Engineer: This site on a pentapeptide repeat-containing protein from Sar sets hydrophobic valines and a tyrosine among acidic and basic side chains. How does a nanobody cover the greasy parts while satisfying the charges?

The target sequence is: MAEGTFKKVNFKEAVLSKAYAKAADFEGADFSNAVVDRVSFDGSNLKGSIFSNAVLSGTSFVGADLTDSDFTDTYMGEFNLRELCKNPTLKGTNPVTQAPTKESAGCK

The starting nanobody is: QVQLQESGGGLVQAGGSLRLSCAVSGIIFSKATMYWYRQAPGKQRELVAIIINIDRAKYADSAKGRFTISRDNTKNTVYLQMDNLKPEDTAVYYCNALLNNPDYWGQGTQVTVSS

Analyst: All structures and changes in binding here are computed, and none is confirmed by measurement. Numbering runs sequentially along each chain, without an antibody scheme. Each candidate is compared with the baseline, the best design so far.

Engineer: What does Y35I+I52K+R56W do?

Analyst: The binder's Tyr35 hydrogen-bonds to target Asp37 and rests against it and Arg38. In CDR2, Ile52 lies on target Val55 and Tyr75, while Arg56 hydrogen-bonds to the target backbone at Asn53 and Asp73. The modelled interface deteriorates sharply, leaving no reliable pose. Putting a charge on a hydrophobic patch may contribute.

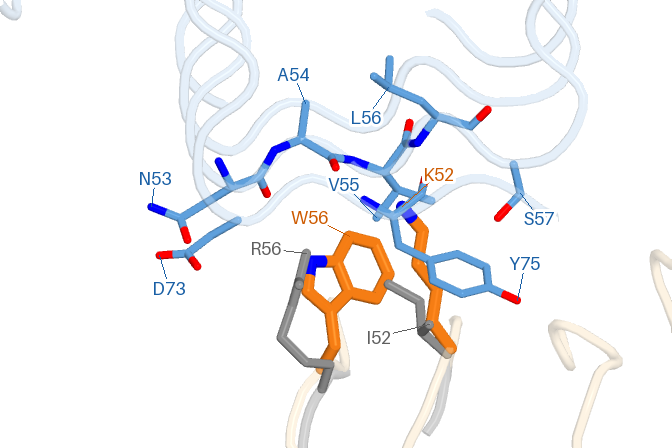
R56W and I52K are overlaid on the baseline pose near target Asn53, Val55, Asp73 and Tyr75, with old side chains gray, new ones orange and target residues blue. The close-ups each come from a single predicted structure, whose polar contacts are dashed; some don't hold up in repeat predictions, and the text doesn't count them.

Engineer: And Y35I+R56L+L98S?

Analyst: Besides Tyr35 and Arg56, this replaces CDR3's Leu98, which sits against target Arg38 and Ser57. Again the modelled interface deteriorates badly, with no dependable placement. Shortening both Tyr35 and Leu98 plausibly uncovers Arg38.

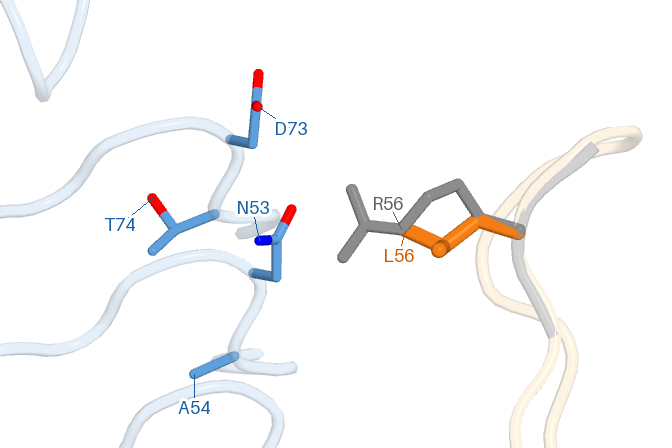
R56L is overlaid on the baseline pose near target Asn53 and Asp73.

Engineer: What about I52F+D103E?

Analyst: Ile52 covers target Val55 and Tyr75, and CDR3's Asp103 forms a salt bridge with target Arg38. The modelled interface deteriorates so much that the pose is uncertain. Phenylalanine may be too bulky, though neither swap is isolated.

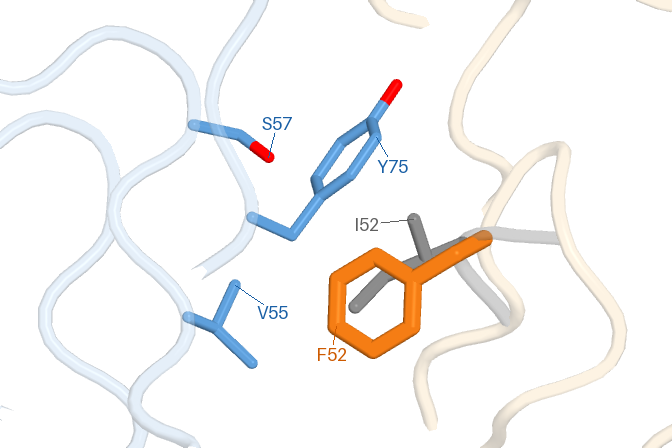
I52F is shown with target Val55, Ser57 and Tyr75.

Engineer: How does I52P+R56G fare?

Analyst: It replaces that same isoleucine and the arginine that bonds to the target backbone. The modelled interface improves, making this the baseline. Pro52 keeps the packing on target Val55 and Tyr75, which Gly56 only grazes. The binder's Ile50 gains contact with target Asp37 and Val55, and the binder's Asn53 with Tyr75. Together the swaps may let CDR2 settle closer.

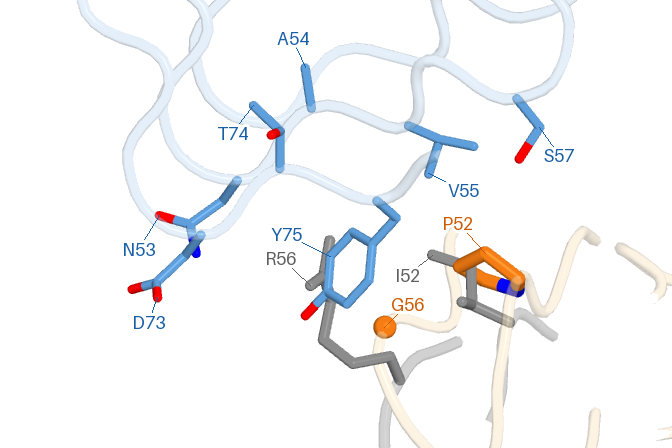
R56G and I52P appear beside target Asn53, Val55, Asp73 and Tyr75.

Engineer: What happens with Y35Q+L98Q?

Analyst: Tyr35 now hydrogen-bonds to both target Asp37 and Arg38, and Leu98 leans on Arg38 and Ser57. A steep deterioration of the modelled interface follows, without a trustworthy pose. Glutamine can hydrogen-bond, but probably replaces neither hydrophobic surface.

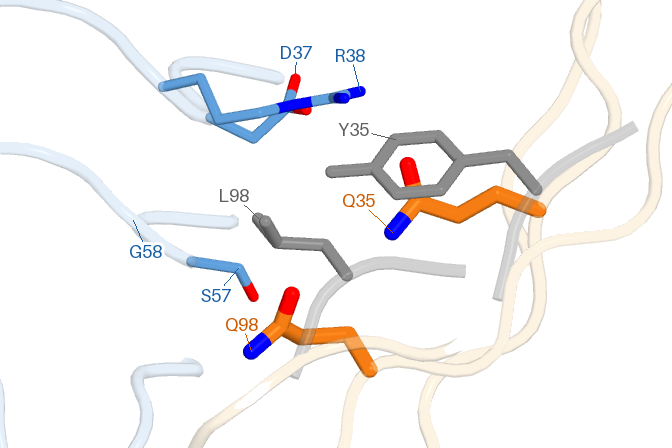
Y35Q and L98Q are shown with target Asp37, Arg38 and Ser57.

Engineer: And T33S+Y35F+N53S?

Analyst: CDR1's Thr33 touches and hydrogen-bonds to target Ser57, Tyr35 engages Asp37 and Arg38, and the binder's Asn53 meets target Tyr75. The modelled interface is essentially unchanged, so the baseline stays. Ser33 keeps the hydrogen bond, Phe35 keeps only the packing, and Ser53 hardly reaches Tyr75. The binder's Ile50 loses target Asp37, while its Lys64 gains a salt bridge with target Glu13. The ring at 35 seems to matter more than its hydroxyl, although gains may mask losses.

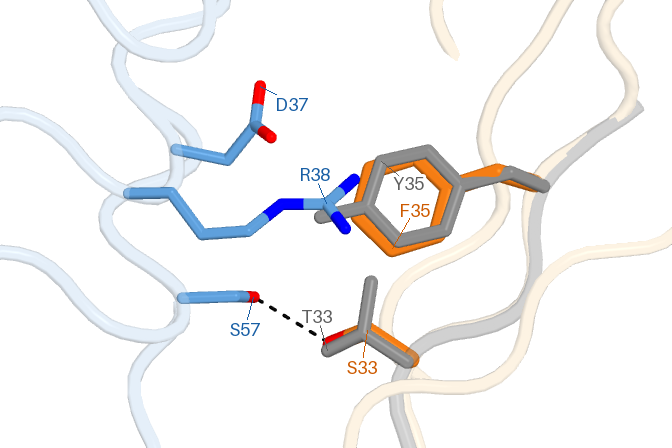
Y35F and T33S appear with target Asp37, Arg38 and Ser57.

Engineer: What does Y35P+D103V give?

Analyst: Both old residues hold target Arg38, Tyr35 by packing and hydrogen bonding, Asp103 by charge. The modelled interface deteriorates severely, and no pose is convincing. Arg38 presumably loses both partners, and proline could distort the binder's strand.

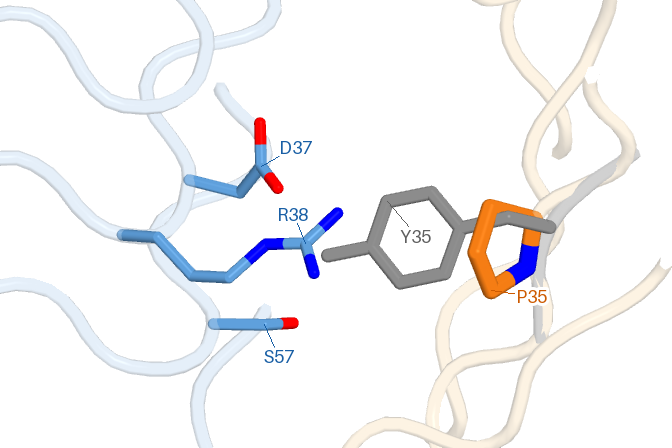
Y35P is overlaid on the baseline pose near target Asp37 and Arg38.

Engineer: What about L98G alone?

Analyst: Leu98 lies against target Arg38 and Ser57. Without it, the modelled interface deteriorates drastically and has no settled pose. Glycine likely leaves a gap and loosens CDR3.

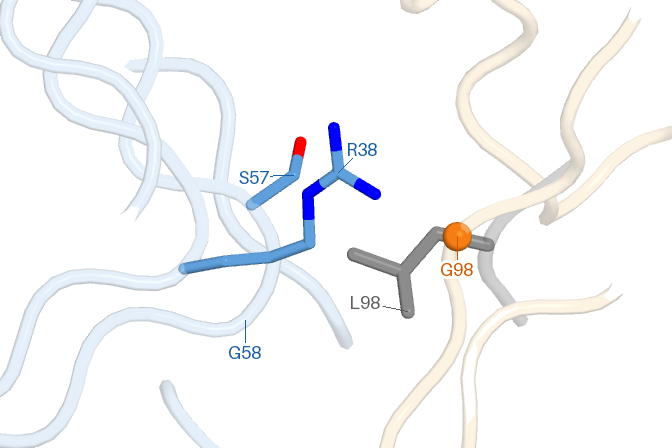
L98G is shown with target Arg38, Ser57 and Gly58.

Engineer: And G56M?

Analyst: Gly56 only brushes target Val55 and Tyr75. Here the modelled interface improves, and Met56 joins the baseline. It packs against target Asn53, Val55 and Tyr75, so a flexible, nonpolar chain apparently fills space that glycine leaves empty.

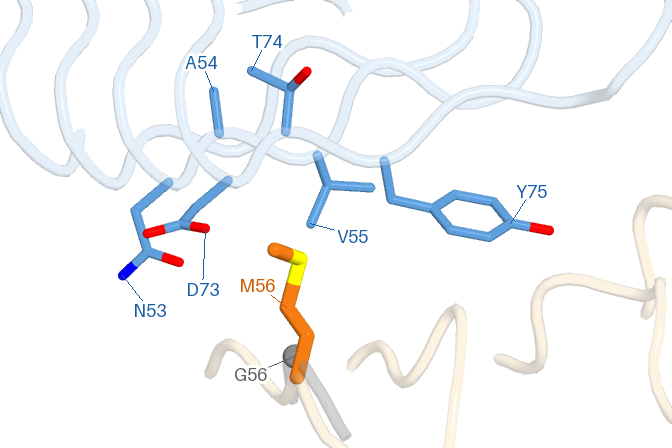
G56M appears beside target Asn53, Val55 and Tyr75.

Engineer: How about Y35I+N96H?

Analyst: Tyr35 bonds to target Asp37 and Arg38, while CDR3's Asn96, initially hydrogen-bonded to Arg38, now scarcely meets it. The modelled interface deteriorates heavily, with no credible pose. Losing the ring is a plausible cause, but histidine could also crowd Arg38.

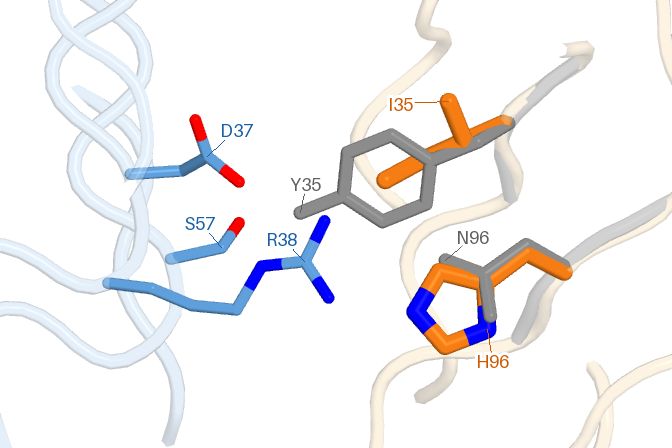
Y35I and N96H are overlaid on the baseline pose near target Asp37 and Arg38.

Engineer: What comes of Y35N+L98I?

Analyst: Tyr35 and Leu98 share target Arg38, and also touch Asp37 and Ser57 respectively. This time the modelled interface plainly deteriorates. Ile98 contacts all of those, but Asn35 barely reaches Arg38, and the binder's Asn53 and Met56 lose target Tyr75. A change here may shift the fit of CDR2.

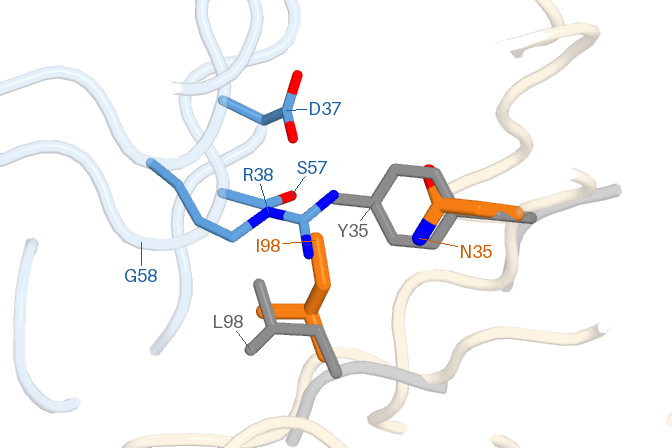
L98I and Y35N are shown with target Asp37, Arg38 and Ser57.

Engineer: And K58N?

Analyst: CDR2's Lys58 lies along target Asn33, Val35 and Val55 and hydrogen-bonds to the backbone of target Asn53. The swap brings a large deterioration in the modelled interface, and the pose becomes unreliable. Asparagine is probably too short to cover the valines and reach that backbone.

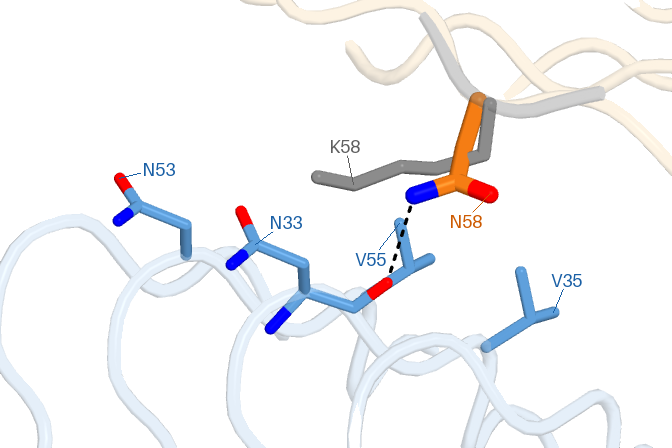
K58N appears with target Asn33, Val35, Asn53 and Val55.

Engineer: What does N53K+M56R+P102R do?

Analyst: The binder's Asn53 touches target Tyr75, Met56 covers target Asn53, Val55 and Tyr75, and Pro102 has no steady partner. The modelled interface deteriorates. Arg56 gains a hydrogen bond to target Asn53 and a salt bridge with Asp73, but Lys53 and Arg102 make no lasting contact. The binder's Asn101 picks up target Phe79, while Tyr35 loses its hydrogen bond to Arg38. Exposed polar contacts may not repay the lost packing.

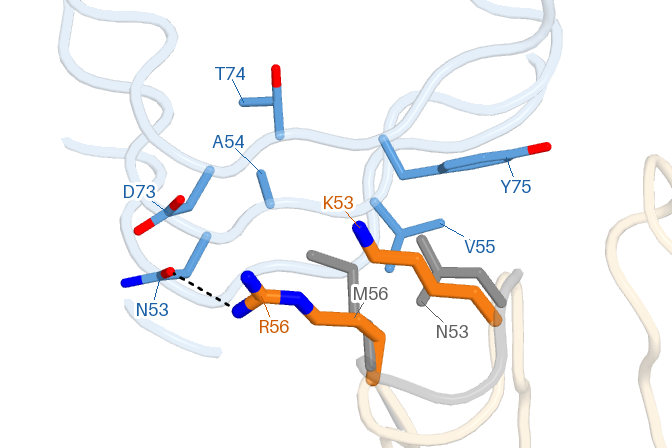
M56R and N53K are shown near target Asn53, Val55, Asp73 and Tyr75.

Engineer: What about T33D+K58R?

Analyst: Thr33 bonds to target Ser57, and Lys58 spans target Val35 and Val55. The modelled interface deteriorates greatly, with no clear pose. Burying aspartate could be costly, or arginine's broader tip may fit poorly.

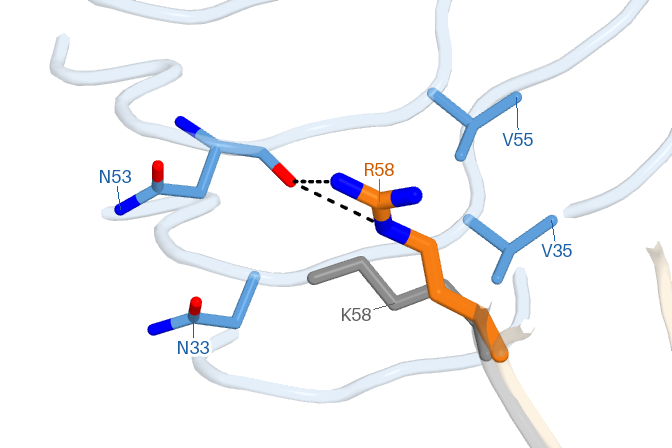
K58R appears beside target Asn33, Val35, Asn53 and Val55.

Engineer: And I50Y+L98N?

Analyst: Ile50 sits on target Val35 and Val55, and Leu98 on Arg38 and Ser57. For this pair the modelled interface deteriorates markedly, and placement is uncertain. Tyrosine may crowd the valines, while asparagine gives up leucine's hydrophobic surface.

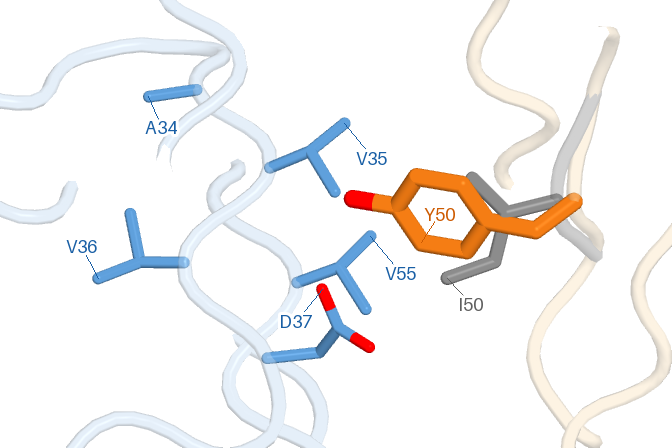
I50Y is overlaid on the baseline pose near target Val35, Asp37 and Val55.

Engineer: How does N53L+N96L+D103E fare?

Analyst: The binder's Asn53 contacts target Tyr75, Asn96 skims Arg38, and Asp103 pairs with Arg38. The modelled interface improves, and all three swaps enter the baseline. Leu53 packs on Tyr75, and Leu96 still only skims Arg38. Glu103 lies against Arg38 and forms salt bridges with it and target Lys18, while framework Leu47 gains target Val15. Glutamate's reach may help, but it also features in the much poorer I52F+D103E, so the credit cannot be assigned.

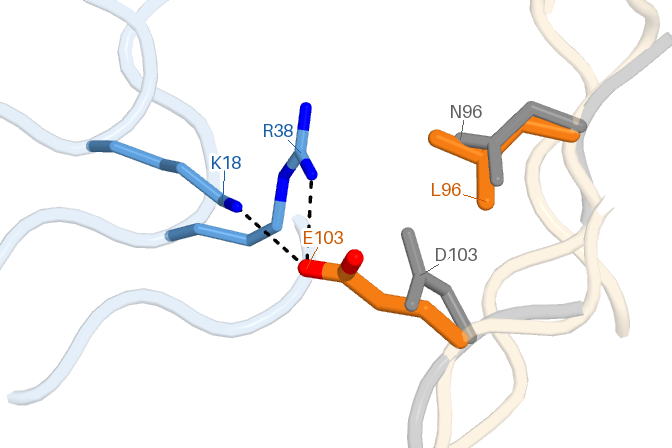
D103E and N96L are shown with target Lys18 and Arg38.

Engineer: What happens with L98V?

Analyst: Leu98 still touches target Arg38 and Ser57. With valine, the modelled interface deteriorates. Val98 keeps Arg38 but loses Ser57, probably because it is shorter.

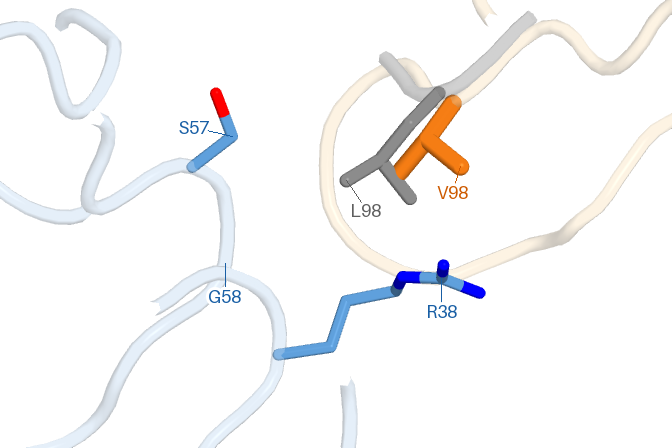
L98V appears with target Arg38, Ser57 and Gly58.

Engineer: And E103Y?

Analyst: Glu103 pairs with target Lys18 and Arg38. The modelled interface deteriorates sharply, and no pose can be trusted. A bulky neutral ring presumably cannot replace an acid between these positive charges.

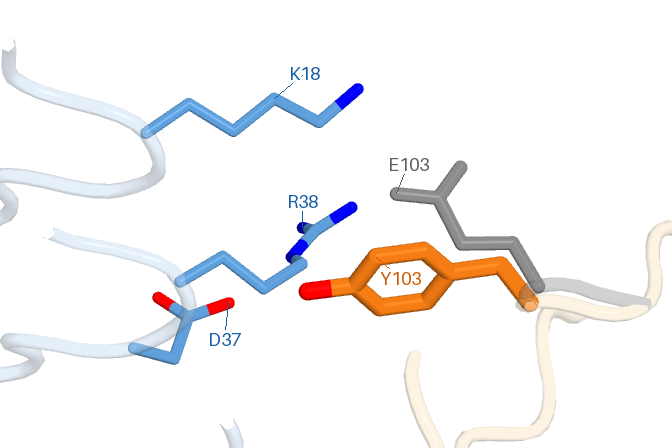
E103Y is overlaid on the baseline pose near target Lys18, Asp37 and Arg38.

Engineer: Which design is best overall?

Analyst: The one carrying I52P+N53L+R56M+N96L+D103E. Its modelled interface is confidently predicted and greatly improved over the start.

Its sequence is: QVQLQESGGGLVQAGGSLRLSCAVSGIIFSKATMYWYRQAPGKQRELVAIIPLIDMAKYADSAKGRFTISRDNTKNTVYLQMDNLKPEDTAVYYCLALLNNPEYWGQGTQVTVSS

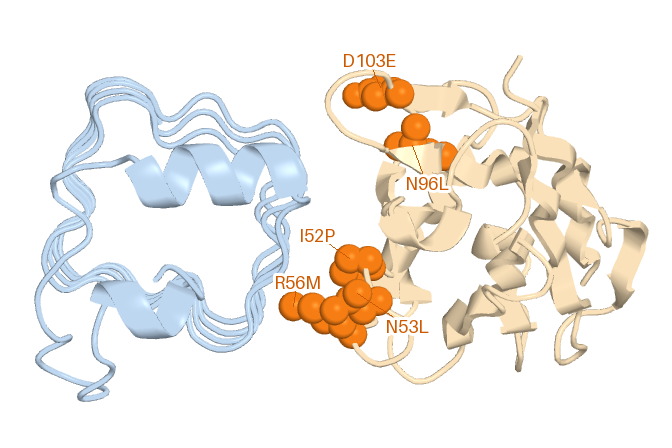
The final complex shows the target in pale blue, the binder in pale orange and side chains that differ from the start as orange spheres.

Engineer: So what does this target want from a binder?

Analyst: Around target Arg38, the predictions favor an aromatic ring at binder position 35, leucine at 98 reaching Ser57, and an acid at 103, where glutamate also meets Lys18. Over target Val35, Val55 and Tyr75, they favor nonpolar packing from Ile50, Pro52, Leu53 and Met56, with Lys58 lying across the valines and bonding to the backbone. Binder Thr33 and Tyr37 add hydrogen bonds to target Ser57 and Arg38, and binder Lys31 and Lys64 pair with target Glu78 and Glu13.

The clearest things to avoid, from single swaps, are shortening 98 or 58 and replacing the acid at 103 with a neutral ring. Less certainly, since those swaps come in combinations, the predictions disfavor losing the ring at 35, putting large aromatics at 50 or 52, and trading CDR2's hydrophobic packing for charge.